# Recognition of a DUF4367 protein by a minibinder

The target was a DUF4367 domain-containing protein from Bacillaceae, or possibly one domain of it.

Target sequence: MKKLIATIFILLLTACSGNSPVEELKQDFPKIKEVAESLPQNVREKLAAPTELPFEPKYVSLNYAGNPPEEPKGDIVHTDFTYSDDKGVNLQVITFHKKKTSFSDNNKQFDTVELKNGIKALIEIDSEEIKQIRWKKDGLYYSILLAKSPESEEKYTIKELVKIANSMEYVNK

Its site lay mainly on β-strands, bordered by loops and helical residues. The strands mixed nonpolar side chains, such as V77, F96 and L145, with polar ones, such as H78, D80, Q92 and R134. The binder was a 63-residue miniprotein that presented four strands to this surface.

Starting binder sequence: MRFFDHTTTRVVRRSELDEAVRAIAEEYGDAELVSSFRIDDDSVLNVFLSREGLFNRLLVLPD

Predicted complex (target, then binder):
């Protein structure tokens, strides 16, 4: 008998505010707002986060890195939203703020999957514990990594990553 | 189960790379390099996954 993976997508909505899911992210997690506001305007304008997740996050962070290290007003290379639960699931949504991003191993061939609007994403990893896709949209590169601990009974597929990718919205739109 | 502090990526120069990788291995033991991204030909983002399912990131800048 084939087990159907019953992954429930959780809309990041609050019924009480009427704000968009990304605005509620900043209100519910003040540290995220603080980090976002510390970044240069050209980086802030391109911060993007999913509005749908295949699990209920317990911890959410916005991270950045660039040159020089630990300088939020520096030359920012990437930002990411990282989501985790208390069951061993971790999701990392990376935005690259540079024009070119490639794999270090340029000889490897990857399968593809289609996102909305005809965008093709590369399937970089599709193992039991780790899923990863990468795509380009609006001149920027993105990556989604989802990892689960071996003890987690949750099953995730590339289809869940496609849904996450298709739900992306700019945080400061 | 342990949750990772998500505040920063570890950032190093290419000359510091071997020491940084060793520090990750010492701190996390079973951390495995799962993904690498070459950025504008000069920088590399490395993503490691610990046994506990936590991501660690290492941004390698040019010297």
């Amino acid at each position: 008998m084939k087990k159907l993976i019953a992954t429930i997508f959780i809309l990041l909505l609050t019924a009480c505010s009427g704000n968009s899911p990304v605005e509620e992210l900043k209100q519910d997690f003040p540290k995220i707002k603080e980090v976002a506001e510390s970044l240069p305007q050209n980086v802030r304008e391109k911060l993007a986060a999913p509005t749908e997740l295949p699990f209920e996050p317990k911890y959410v962070s916005l991270n950045y890195a660039g040159n020089p290290p630990e300088e939020p007003k520096g030359d920012i290379v990437h930002t990411d939203f990282t989501y985790s639960d208390d069951k061993g699931v971790n999701l990392q949504v990376i935005t690259f703020h540079k024009k070119k991003t490639s794999f270090s191993d340029n000889n490897k061939q990857f399968d593809t999957v289609e996102l909305k609007n005809g965008i093709k994403a590369l399937i970089e990893i599709d193992s039991e514990e780790i899923k990863q896709i990468r795509w380009k949209k609006d001149g920027l590169y993105y990556s989604i990594l989802l990892a689960k601990s071996p003890e987690s009974e949750e099953k995730y597929t590339i289809k869940e990553l496609v849904k996450i990718a298709n739900s992306m919205e700019y945080v400061n739109k | 189960m342990r949750f990772f502090d998500h505040t920063t990526t570890r950032v190093v120069r290419r000359s510091e790379l071997d020491e940084a990788v060793r520090a990750i291995a010492e701190e996390y033991g079973d951390a495995e390099l799962v993904s690498s991204f070459r950025i504008d030909d000069d920088s590399v983002l490395n993503v490691f996954l610990s046994r506990e399912g936590l991501f660690n990131r290492l941004l390698v800048l040019p010297d």

All structures and binding effects described here were inferred by computation, not measured. Each mutant was made from the current lead, the best design up to that point, and every substitution refers to the binder.

1. With R13K and I39Y, the binder was predicted to bind far less avidly than the starting design. Binder R13 had hydrogen-bonded to target N67, and binder I39 had rested against target V77, F96 and K98. Tyrosine may have been too bulky there, but no reliable complex emerged to show it. The starting design was kept.

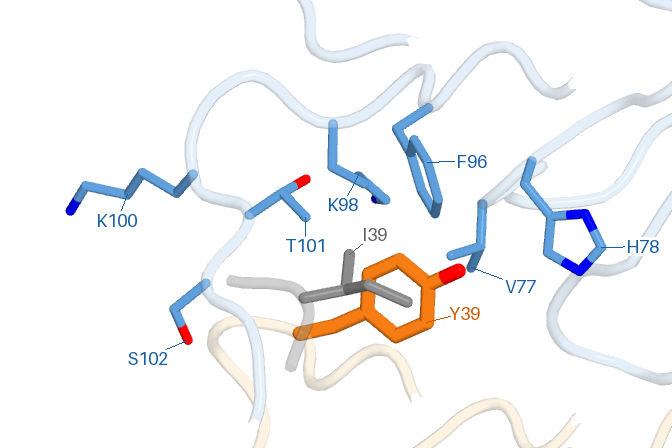
I39Y near target V77, F96 and K98, with the old side chain gray, the new one orange and target residues blue. These views use one predicted model apiece and draw its polar contacts as dashes; the description keeps to bonds found in a majority of the models.

2. The binding prediction for F3Y and R57D was a gain, and this mutant became the current lead. The ring at binder position 3 moved from target D86 to target K31, I32 and S61, while binder R2 gained a backbone hydrogen bond with target K58. Binder D57 hydrogen-bonded to target Q92 but replaced a salt bridge to target D80 with a like-charge pairing. The reseated N-terminus may have outweighed that repulsion.

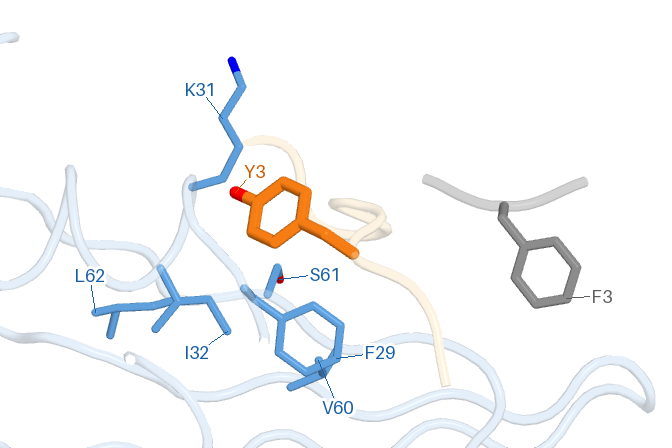
F3Y near target K31, I32 and S61, with the old binder laid onto the new pose.

3. For V34I, F37T and Q45's introduction by L45Q, predicted binding improved over the current lead, and all three were carried forward. Binder I34 reached target L145 as well as I130. Binder T37 kept contact with target F96, added F103 and hydrogen-bonded to R134, while binder Q45 still lay against target H78 and F96. Polar groups plausibly suited this partly polar patch, although no substitution could be credited alone.

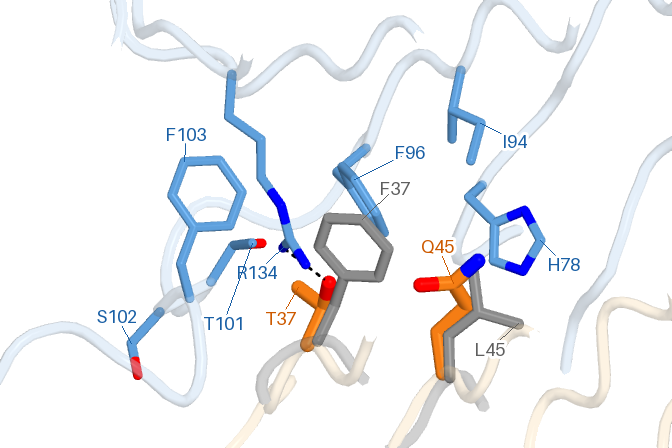
F37T and L45Q near target H78, F96, F103 and R134.

4. If the binder underwent F4L and V47M, its complex was expected to form far less readily. Binder F4 had leaned on target Y59, whereas leucine found no lasting partner. Binder M47 still touched target L145, but the pose shifted and first-strand contacts with target N63, A65 and N67 disappeared. The aromatic ring may have helped to anchor the N-terminus.

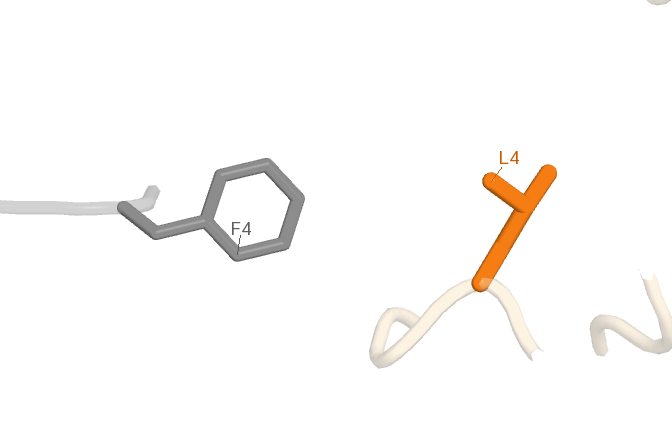
F4L, with the old binder laid onto the new pose and no target residue near enough to be drawn.

5. Modelled engagement of the target by the T37F, N46E and L59F mutant waned sharply, leaving no credible complex. Phenylalanine could not reproduce the side-chain hydrogen bond from binder T37 to target R134, and it may have crowded target A65, G66 and V77, where binder L59 had fitted. Binder N46 had made no persistent contact.

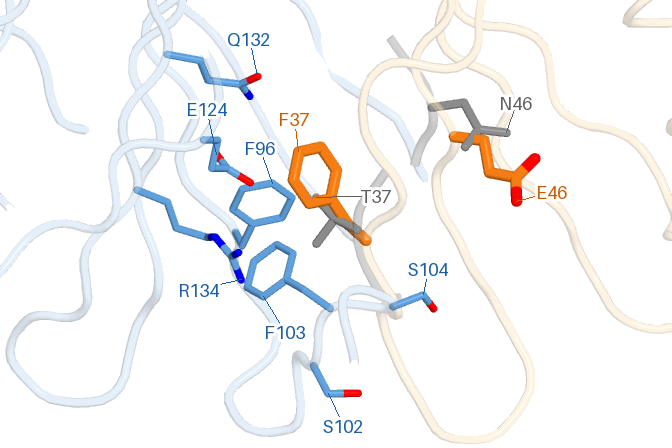
T37F and N46E, shown with target F96, F103 and R134.

6. The predicted outcome of V11R and S36V was a loss of engagement. Binder R11 gave up valine's contact with target A65 and hydrogen-bonded to target N67, which lost its bond to binder R13. Binder V36 added backbone hydrogen bonds with target S104. The pose shifted, however, and the new bonds apparently did not repay the losses.

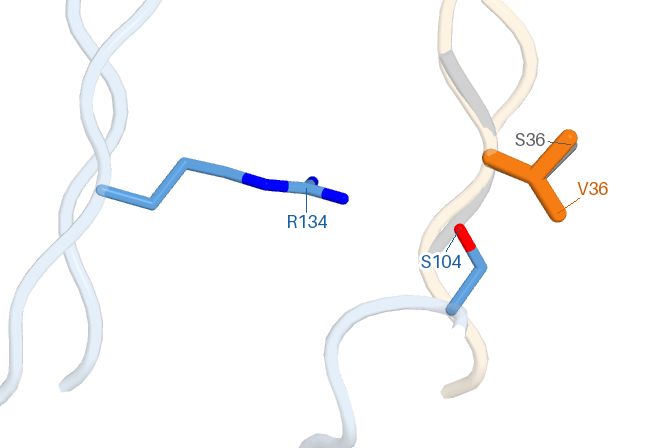
S36V beside target S104 and R134.

7. With D40E, E52A and L61H, the binder was expected to bind much less avidly. Binder E40 kept its backbone bond with target K100 but lost the salt bridge to target K98, and the bridge from binder D41 to target K100 also broke. Binder H61 lost leucine's contact with target P69. These losses probably mattered more than that of binder E52, which had only grazed target N90.

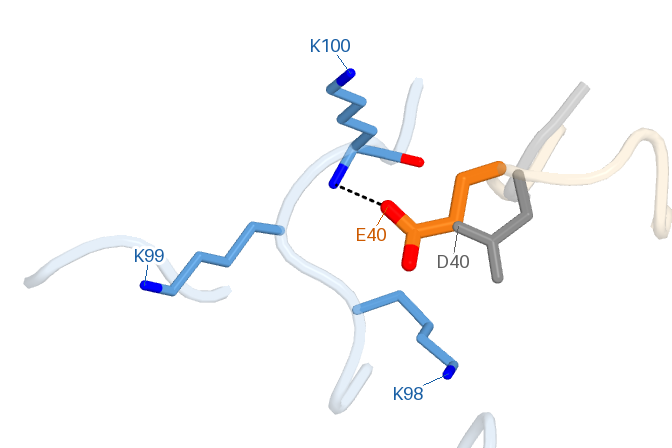
D40E beside target K98, K99 and K100.

8. The binding prediction for I39V and L59R was a large loss. Binder V39 stayed on target V77 and exchanged K98 for F96. Binder L59 had covered target A65, G66 and V77, but arginine made no stable contact and the binder moved. That small nonpolar patch presumably offered nothing to a charged group.

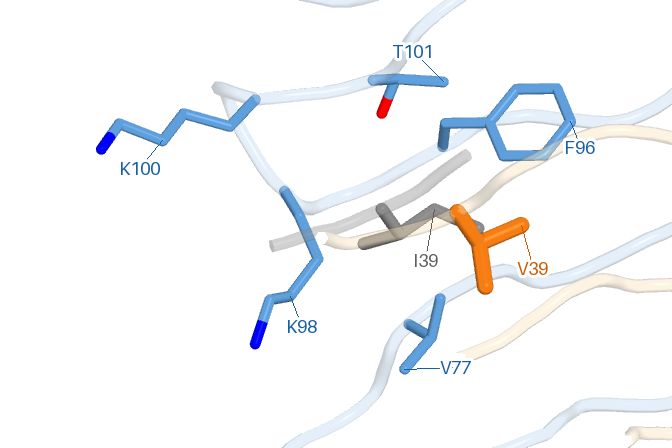
I39V near target V77, F96 and K98.

9. For I34F and Q45L, computed binding weakened relative to the current lead. Binder F34 added target I125 to its contacts with I130 and L145, and binder L45 kept glutamine's partners. However, the pose changed and binder S35 lost hydrogen bonds to target Q132 and R134, suggesting that the larger ring may have displaced its neighbor.

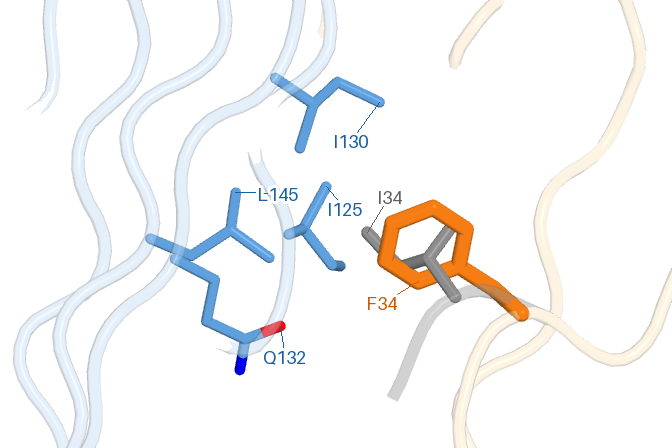
I34F among target I125, I130, Q132 and L145.

10. If the binder underwent Q45S and D57N, its complex was predicted to form about as readily, so the current lead stayed. Binder N57 replaced the like-charge pairing at target D80 with a hydrogen bond. Binder S45 hydrogen-bonded to target H78 but no longer reached F96, and binder D41 lost its salt bridge to target K100. Gains and losses may have cancelled.

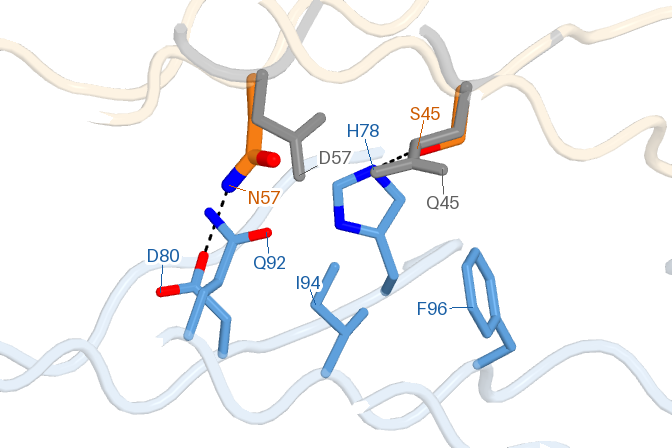
D57N and Q45S near target H78, D80, Q92 and F96.

11. Predicted engagement by the T8N and D57N mutant intensified, making it the current lead. Binder N57 lay against target H78 and hydrogen-bonded to D80 and Q92, this time with binder Q45 intact. A neutral amide plausibly suited the nearby carboxylate better than a second acid did. Binder N8 only brushed target S61, N63, D80 and T82, where threonine had made no lasting contact, but it may also have contributed.

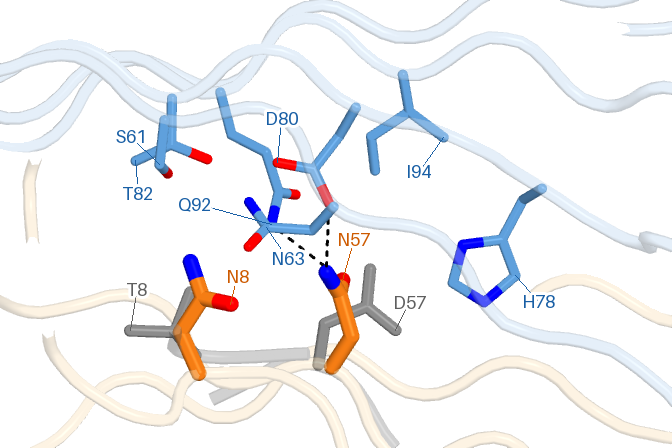
D57N and T8N, shown with target S61, N63, H78, D80 and Q92.

12. The computed outcome of I39Q, N57W and L61V was a large loss of engagement. Binder Q39 lost target F96, and binder W57 gained target I94 at the expense of H78 and D80. Binder V61 kept leucine's partners. The pose shifted and binder M1 left target F29, P57 and K58, perhaps because the bulky indole disturbed the overall fit.

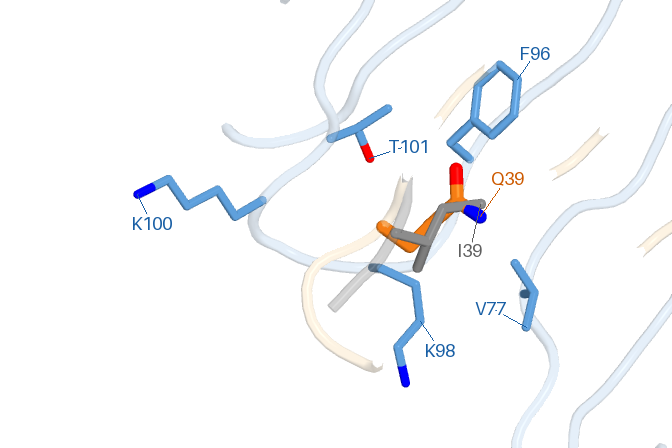
I39Q near target V77, F96 and K98.

13. With R2K, F55Y and N57T, the binder was predicted to bind far less avidly, and it could not be placed with confidence. Binder R2 had paired with the backbone of target K58 and V60, and binder F55 had nestled against target N90 to Q92 and L145 to A147. An added hydroxyl may have fitted poorly there, and threonine may have been too short to link target D80 and Q92.

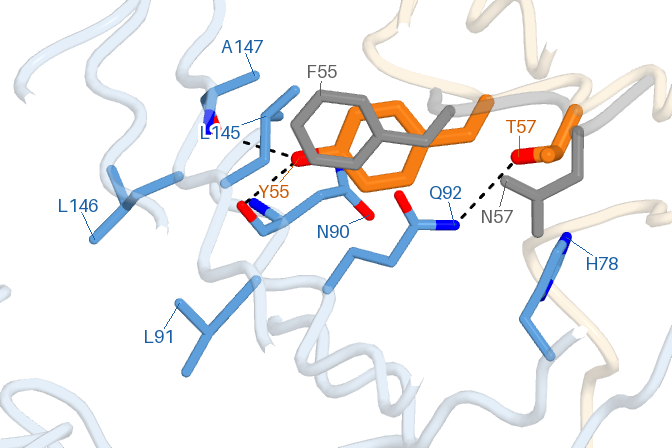
F55Y and N57T near target H78, N90, Q92 and L145.

14. The binding prediction for V11Y and L54M was a large loss. Binder Y11 still met target A65 and P69, while binder M54 gave up only a glancing contact with target N90. The binder nevertheless shifted, losing its salt bridges to target K98 and K100 and a backbone bond to R134. The local contacts did not explain so large an effect.

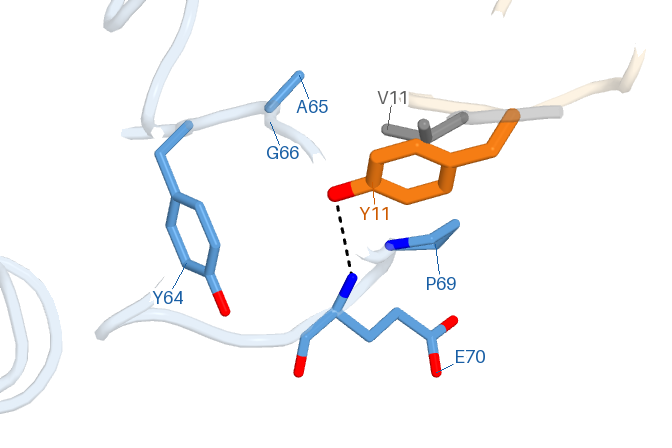
V11Y beside target A65 and P69.

15. For Y3I and L61E, predicted binding weakened greatly relative to the current lead. Binder I3 kept target K31 and I32 but traded S61 for F29, and binder R2 lost its backbone bond with target V60. Binder E61 hydrogen-bonded to target N67 but left P69. Both ends of the binder thus seemed less well seated.

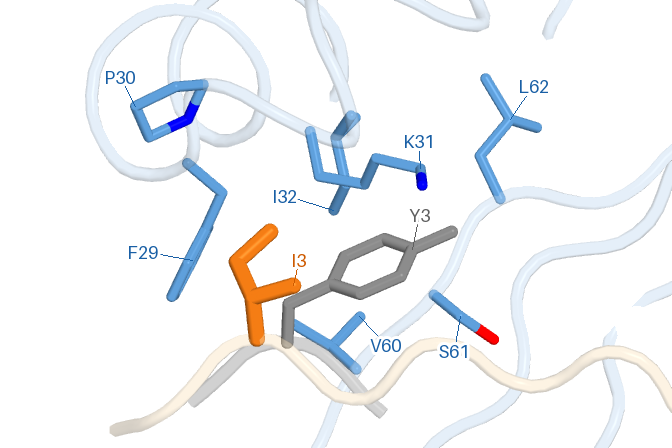
Y3I near target F29, K31, I32 and S61.

16. If the binder underwent I39L, Q45L and N57D, its complex was expected to form much less readily. Both leucines kept the earlier partners, and binder L39 added target T101, but the adjacent salt bridges to target K98 and K100 were lost. Binder D57 again set a negative charge beside target D80. The cost may therefore have been largely electrostatic.

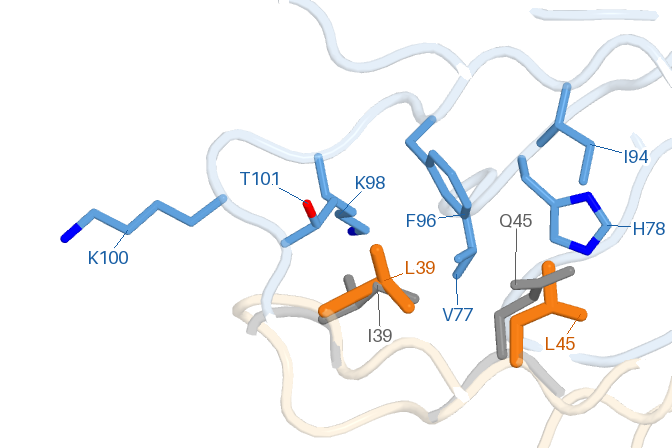
I39L and Q45L near target V77, H78, F96 and K98.

17. Modelled engagement by the T37F and L59V mutant waned sharply. Binder F37 touched target R134 without threonine's hydrogen bond and lost F103. Binder V59 reached target A65 but no longer G66 or V77. Backbone bonds to target R134 and K100 also vanished. One side chain was perhaps too large and the other too short.

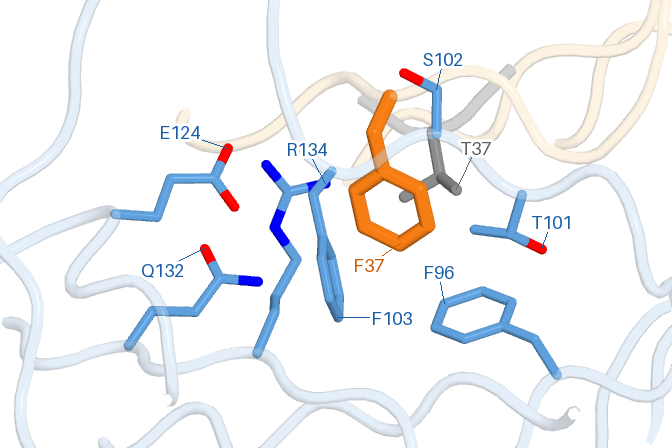
T37F near target F96, F103 and R134.

18. The predicted outcome of N8D, L59P and L61N was a severe loss of engagement, with no dependable complex. The two leucines had covered target A65 to N67, P69 and V77. Proline, lacking a backbone NH, may have disrupted their strand, while binder D8 may have brought a like charge near target D80.

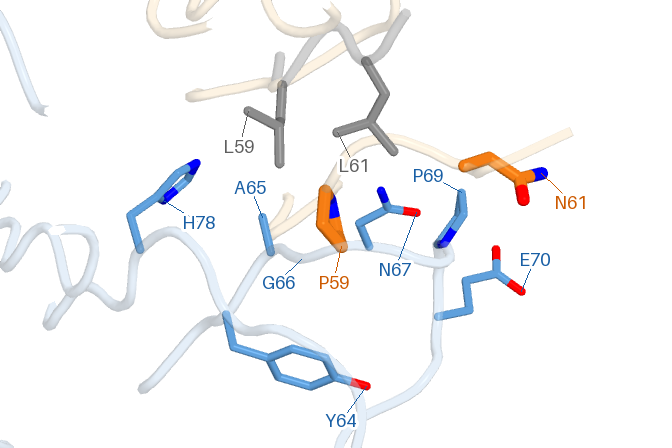
L59P and L61N near target A65, G66, N67 and P69, with the mutant laid onto the earlier design's pose.

19. With M1Y, R38D and F55Y, the binder was expected to bind far less avidly, and its placement was uncertain. Binder M1 had lain against target F29 and P57 to V60, and binder R38 had paired with the backbone of target S102. Tyrosine at binder position 55 may again have fitted poorly against target Q92 and L145, but the bulkier terminus or the charge reversal could equally have been responsible.

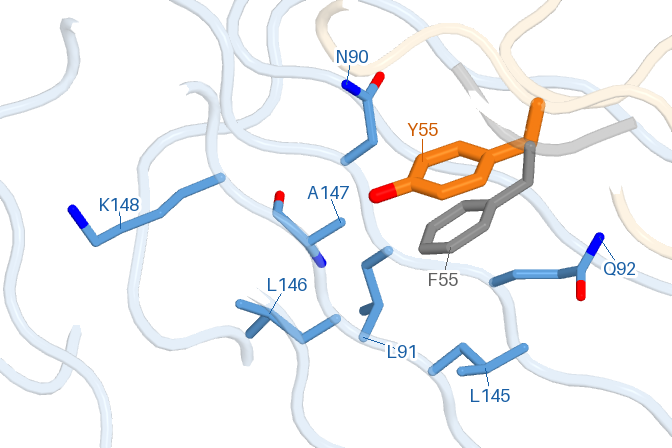
F55Y near target N90, Q92, L145 and A147, with the mutant laid onto the earlier design's pose.

The best design overall was mutant 11, which carried F3Y, T8N, V34I, F37T, L45Q and R57N relative to the start and was predicted to bind far better.

Final binder sequence: MRYFDHTNTRVVRRSELDEAVRAIAEEYGDAELISSTRIDDDSVQNVFLSREGLFNNLLVLPD

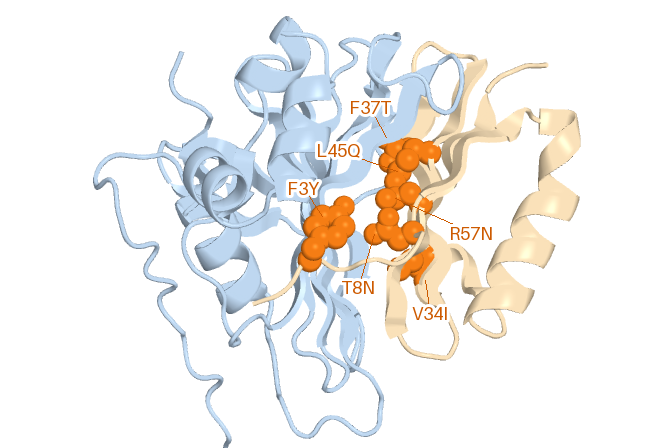
The final complex, with the target pale blue, the binder pale orange and side chains that differ from the start as orange spheres.

Because substitutions were always combined, the target's preferences at single positions remained inferences. The predictions favored a binder whose N-terminus lay along the target's K58 to V60 strand, with methionine at position 1 and aromatic rings at 3 and 4. They also favored closely fitted nonpolar side chains on the binder's strands: V11, L59 and L61 over target A65 to P69, I39 on target V77 and F96, I34 on target I130, and F55 against target Q92 and L145.

Where the target was polar, the predictions favored modest, neutral hydrogen-bonding groups, with binder T37 at target R134, binder Q45 beside target H78, and binder N57 between target D80 and Q92. Binder D40 and D41 supplied acids for target K98 and K100. The predictions disfavored mutants with added bulk at binder positions 11, 34, 37 or 55, a replacement for binder I39, L59 or L61, or a missing N-terminal ring, even when the change made new contacts of its own.